The target is a YopX protein domain-containing protein. Its site combines a largely hydrophobic helix face, the loop that follows it, and neighboring strands bearing both nonpolar and charged side chains.

Target sequence: MLKLYRFCWPQRRGGDVEGLFVEDSDVVENAVGSDVYFGEICGKHSDVYGTLDEEDLTVISEDQEKINWLVNILGRSISGYNPFDYIEDQDEEEE

Starting minibinder, 64 residues: SLEPLRRLVRSFPKSIQRLGFPLVRKVRREDGNSLSPRQIRPLVSILREVFDLWKRLEDERRRQ

All structures and binding outcomes here are computed predictions, and none comes from an experiment.

At the start, the binder's second helix lies against target E18, G19, I73, L74 and the loop at S77 to S79. Its third helix runs past target K66, W69 and L70 toward strand residues L4, R6, L20 and I60. Each design is made from, and compared with, the best one so far, called the reference. Mutated positions always belong to the binder, and the residues they contact belong to the target.

## Design 1: L19→F and L47→F

Binder L19 rests against target E18, G19 and S79, with a backbone hydrogen bond to S79, while L47 touches L70. The variant is predicted to bind far less strongly than the reference. It cannot be placed reliably on the target. The rings may crowd the interface, but their effects cannot be separated.

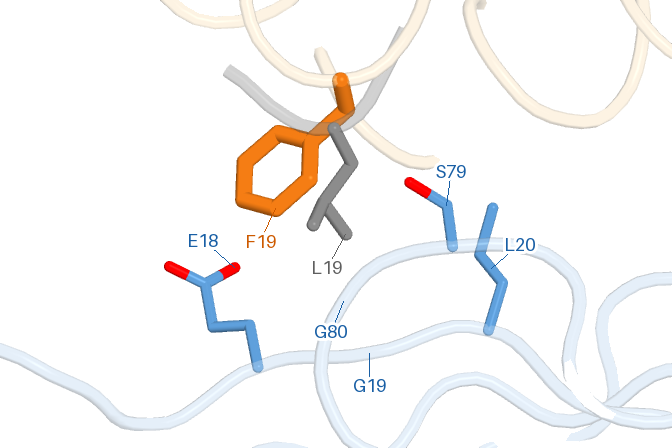
L19→F near target E18, G19 and S79, with the old side chain gray, the new one orange and target residues blue. The close-ups each come from a single predicted structure, whose polar contacts are dashed; the description keeps to bonds found in a majority of the models.

## Design 2: L43→P and L53→Y

Both leucines sit in the third helix, L43 against target I73 and L53 against I60. Predicted affinity falls sharply, and no dependable binding geometry emerges. Proline lacks the amide hydrogen that a helix uses for bonding, making L43→P the likelier cause.

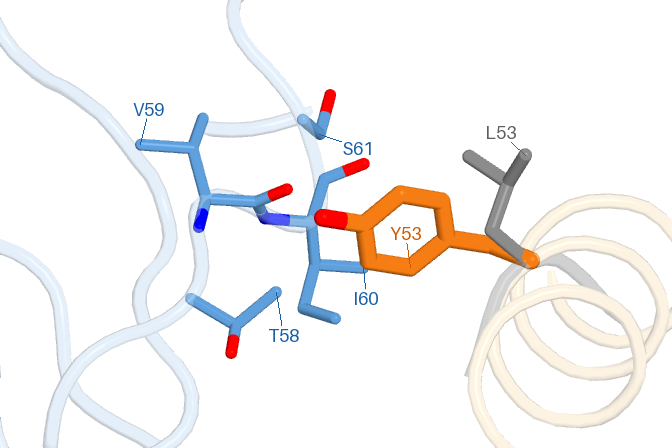
L53→Y beside target T58, V59 and I60, with the variant laid onto the reference pose.

## Design 3: L19→F and L43→F

Binder L19 contacts target E18, G19 and S79, and L43 contacts I73. Modelled recognition is poorer than in the reference. F19 keeps the backbone bond but trades G19 for G80, while F43 reaches L70, I73 and L74. Binder L23 loses I78 and L47 loses L70, suggesting that the rings displace neighboring packing.

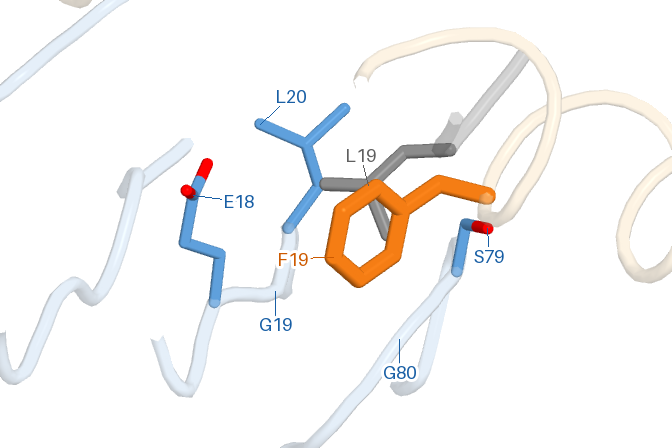
L19→F among target E18, G19, S79 and G80.

## Design 4: P42→F and R61→H

In the third helix, P42 lies against target W69 and R61 only grazes E55. The result is expected to be about as tight a binder as the reference, and is not kept. F42 still meets W69, H61 has no lasting partner, and binder L47 loses L70. A ring beside the tryptophan brings no evident advantage in this pair.

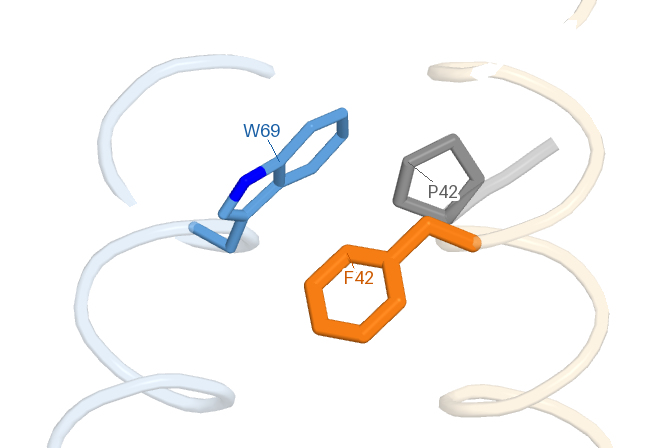
P42→F next to target W69.

## Design 5: P22→N and K26→M

In the second helix, P22 brushes target S79, while K26 leans on L74 and hydrogen bonds to the backbone of L74 and S77. The mutations greatly weaken the predicted association, leaving the binder's placement uncertain. Methionine cannot donate lysine's hydrogen bonds, a plausible cause, although P22→N may contribute.

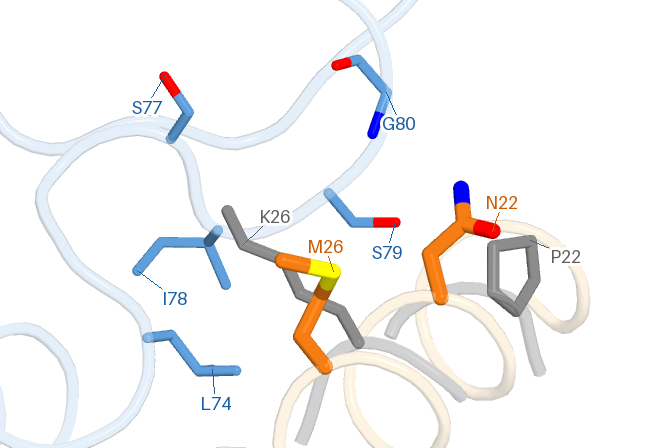
K26→M and P22→N near target L74, S77 and S79, with the variant laid onto the reference pose.

## Design 6: K26→G and V27→F

Binder K26 bonds to the target backbone at L74 and S77, and V27 touches I73 and L74. The change hurts predicted binding. G26 makes no steady contact, F27 keeps valine's partners, and binder L43 and L47 lose I73 and L70, respectively. The missing lysine bonds and glycine's low helix propensity may both matter.

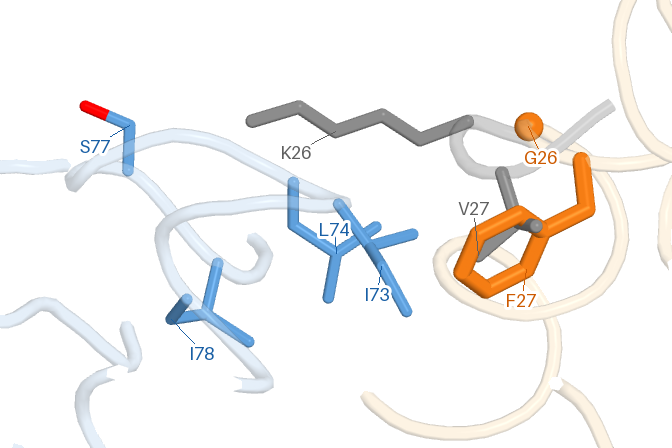
V27→F and K26→G beside target I73, L74 and S77.

## Design 7: L23→V and V27→W

Binder L23 sits among target L74, I78 and S79, one turn from V27 on I73 and L74. The variant is computed to bind much less strongly than the reference. It has no trustworthy pose. Valine may be too short to replace the leucine, or tryptophan too large for its position.

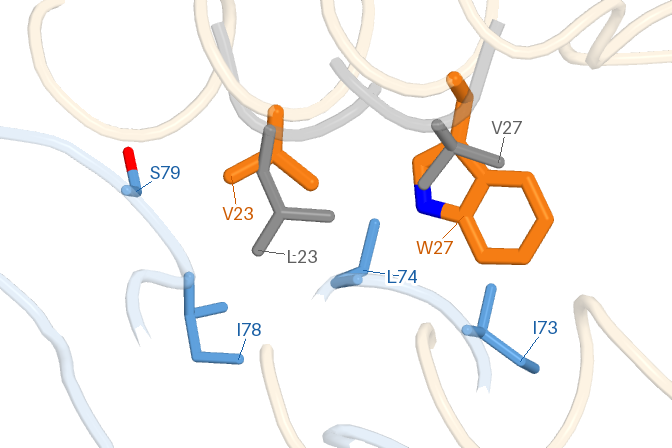
L23→V and V27→W with target I73, L74, I78 and S79.

## Design 8: E30→R and L53→E

E30, in the second helix, skims target I73 and L74, while L53 contacts I60. Predicted affinity increases, and this design becomes the reference. R30 lies against L74 and hydrogen bonds to its backbone, and E53 still touches I60. Arginine plausibly suits the exposed carbonyls at the end of the target helix, though neither mutation is tested alone.

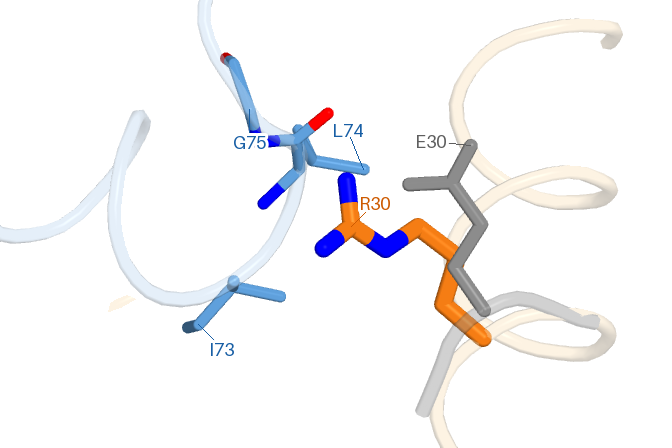
E30→R near target I73, L74 and G75.

## Design 9: V50→L and W54→Y

Both positions face the target strands, V50 at L4 and W54 at R6, L20 and I60. Predicted recognition is poorer than in the reference. L50 adds L70, while Y54 hydrogen bonds to R6 and E18 and keeps L20 but leaves I60. Binder L19 also gains L20. These contacts, mostly gains, do not explain the decline.

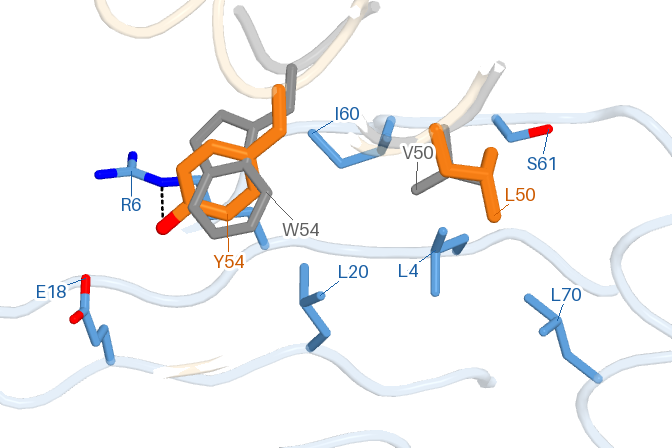
W54→Y and V50→L among target L4, R6, E18, L20, I60 and L70.

## Design 10: L19→A and L23→Y

Both leucines touch target S79, with L19 also on E18 and G19, and L23 on L74 and I78. The result is modelled as a far looser binder than the reference, with no reliable arrangement on the target. Alanine probably leaves a gap, and tyrosine may not fit the neighboring space.

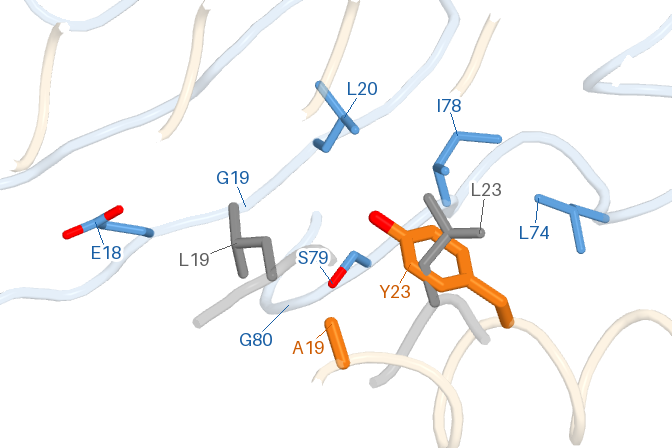
L23→Y and L19→A near target E18, G19, L74, I78 and S79.

## Design 11: L23→N and Q39→V

Binder L23 contacts target L74, I78 and S79, whereas Q39 has only a glancing contact with W69. The predicted association is much weaker than the reference's, and the pose is unresolved. Placing polar asparagine against a hydrophobic patch seems the greater liability.

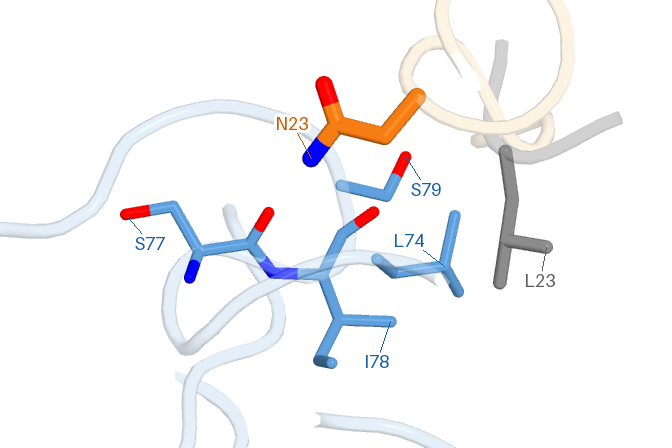
L23→N beside target L74, I78 and S79, with the variant laid onto the reference pose.

## Design 12: D31→Y and P42→R

D31, in the second helix, has no stable partner, and P42 rests on target W69. The change helps predicted binding, and both mutations carry forward into the new reference. Y31 covers I73 and hydrogen bonds to its backbone. R42 keeps W69 and adds a salt bridge to E65. Nearby packing rearranges, with binder L43 moving from I73 to W69. Either new side chain could account for the gain, since each combines packing with a polar bond.

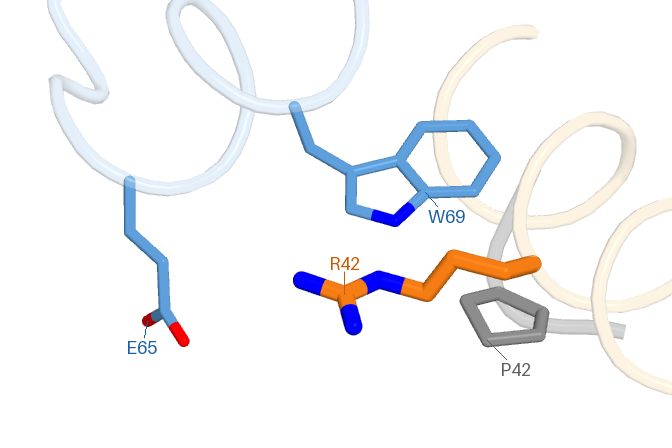
P42→R with target E65 and W69.

## Design 13: R42→P and F51→Y

Binder R42 engages target E65 and W69, while F51 only just reaches L20. The variant is predicted to bind far less strongly than the reference. P42 retains W69 without the salt bridge, Y51 has no persistent contact, and binder L23 and I46 lose S79 and W69, respectively. Losing arginine probably matters, but earlier references accommodate proline here, so the added hydroxyl at 51 may share the cost.

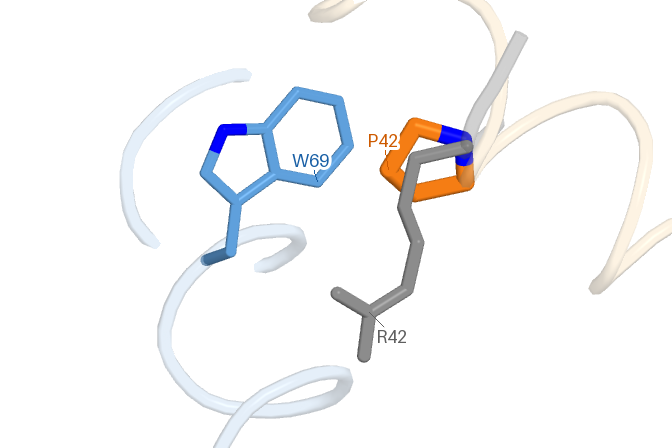
R42→P beside target W69, with the old binder laid onto the new pose.

## Design 14: L23→T and R42→Y

Binder L23 meets target L74, I78 and S79, and R42 meets E65 and W69. Computed affinity drops steeply. Y42 still touches W69, but T23 is disengaged and the binder shifts. Its own R6 and V9 now reach target L74, while its R18 and L19 leave target E18. Since an aromatic residue at 42 is tolerated in design 4, the small, polar threonine is the stronger suspect.

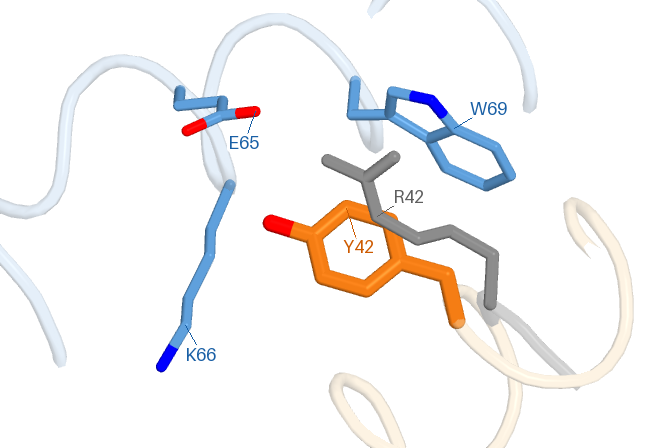
R42→Y near target E65, K66 and W69.

## Design 15: W54→M and L57→I

Binder W54 contacts target R6, L20 and I60, and L57 lightly brushes T58 through I60. Predicted recognition improves, making this design the reference. M54 keeps R6 and I60, and I57 settles against T58. Target R6 also gains a backbone hydrogen bond with binder S15 and contact with binder L19. Flexible methionine may let the binder seat better on the strands, though I57 could contribute as well.

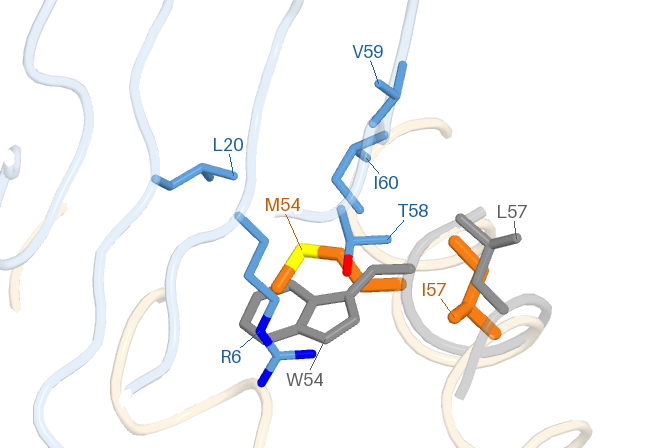
W54→M and L57→I among target R6, L20, T58 and I60.

## Design 16: R18→P and E58→R

Binder R18 forms a salt bridge with target E18, close to the target's like-charged R6, which pairs with binder E58. The result is expected to be a looser binder than the reference. P18 hardly reaches E18, R58 has no steady partner, and binder S15 and L19 lose R6. The lost salt bridges are a likely cause, perhaps compounded by proline in the helix.

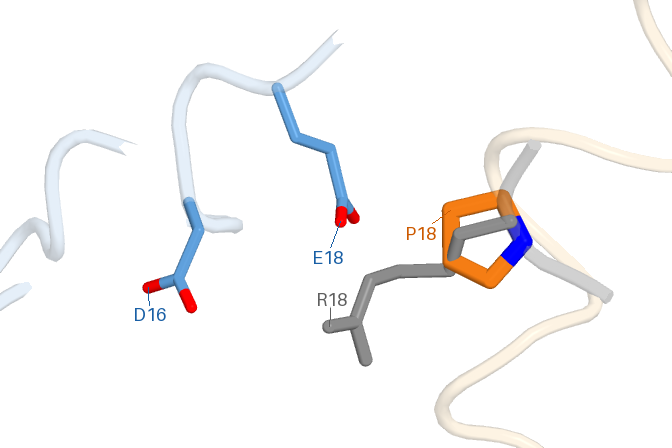
R18→P near target D16 and E18.

## Design 17: P22→I and R41→E

Binder P22 makes marginal contact with target S79, and R41 has no regular partner. The mutations leave the predicted association essentially unaltered, so the reference stands. I22 rests on S79 and binder L23 gains a backbone hydrogen bond there, while binder R18 and L19 lose some packing. The gains and losses may cancel.

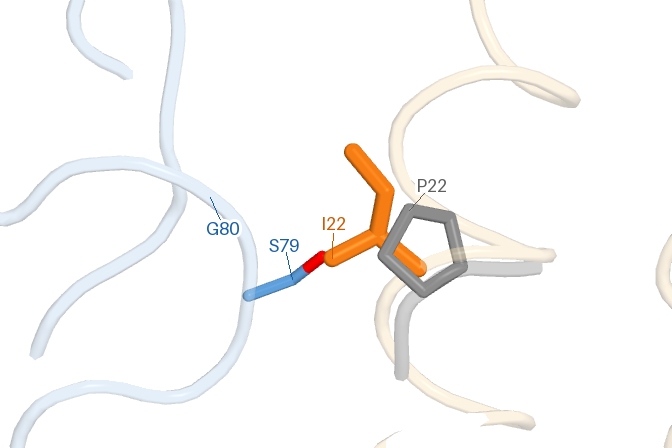
P22→I beside target S79 and G80.

## Design 18: L23→Q and E49→R

Binder L23 lies against target L74, I78 and S79. E49 forms a salt bridge with target K66, near the target's acidic D63. The change hurts predicted binding. Q23 keeps I78 and S79 but loses L74, and R49 puts a positive charge beside K66. Reduced hydrophobic contact and charge repulsion are both plausible causes.

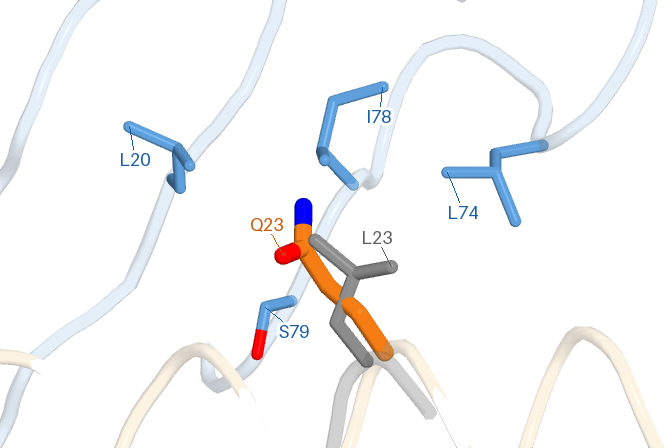
L23→Q among target L20, L74, I78 and S79.

## The resulting binder and what the target favors

Design 15 is the best overall, with a confidently modelled interface and predicted binding far stronger than at the start. It carries E30→R, D31→Y, P42→R, L53→E, W54→M and L57→I.

Final sequence: SLEPLRRLVRSFPKSIQRLGFPLVRKVRRRYGNSLSPRQIRRLVSILREVFDEMKRIEDERRRQ

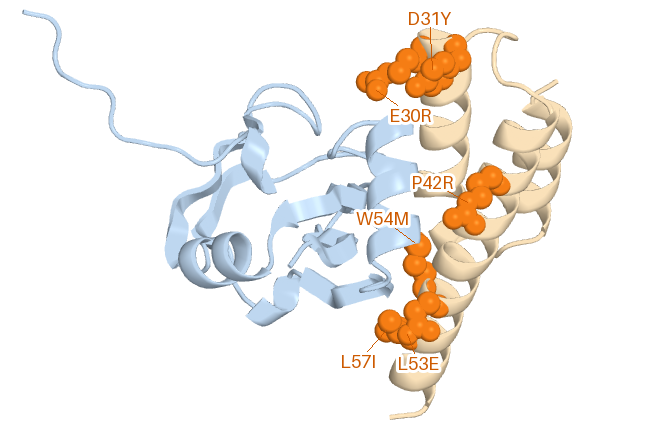
The whole final complex, with the target pale blue, the binder pale orange and side chains that differ from the start as orange spheres.

The predictions favor an aliphatic center, with binder L19 against target E18, G19 and S79, and L23 against L74, I78 and S79. Every design replacing either leucine fares worse, although mutations always come in pairs, so individual roles remain inferences. Binder V27, L43, I46 and V50 extend this nonpolar surface across the target helix to L4.

Around the center, the models favor long hydrogen bond donors, with binder K26, R30 and Y31 reaching the target backbone at I73, L74 and S77. Arginine at 42 suits W69, although its salt bridge to E65 does not persist in the final model. On the strands, medium-sized M54 and I57 are favored together, and E53 maintains contact with I60. Complementary charges complete the interface, pairing binder R18, E49 and E58 with target E18, K66 and R6, respectively.

The predictions argue against removing or reversing those charges, giving up K26, or putting proline at 18 or 43. They also disfavor aromatic bulk at 19, 23 and 27, and short or polar substitutes for the central leucines.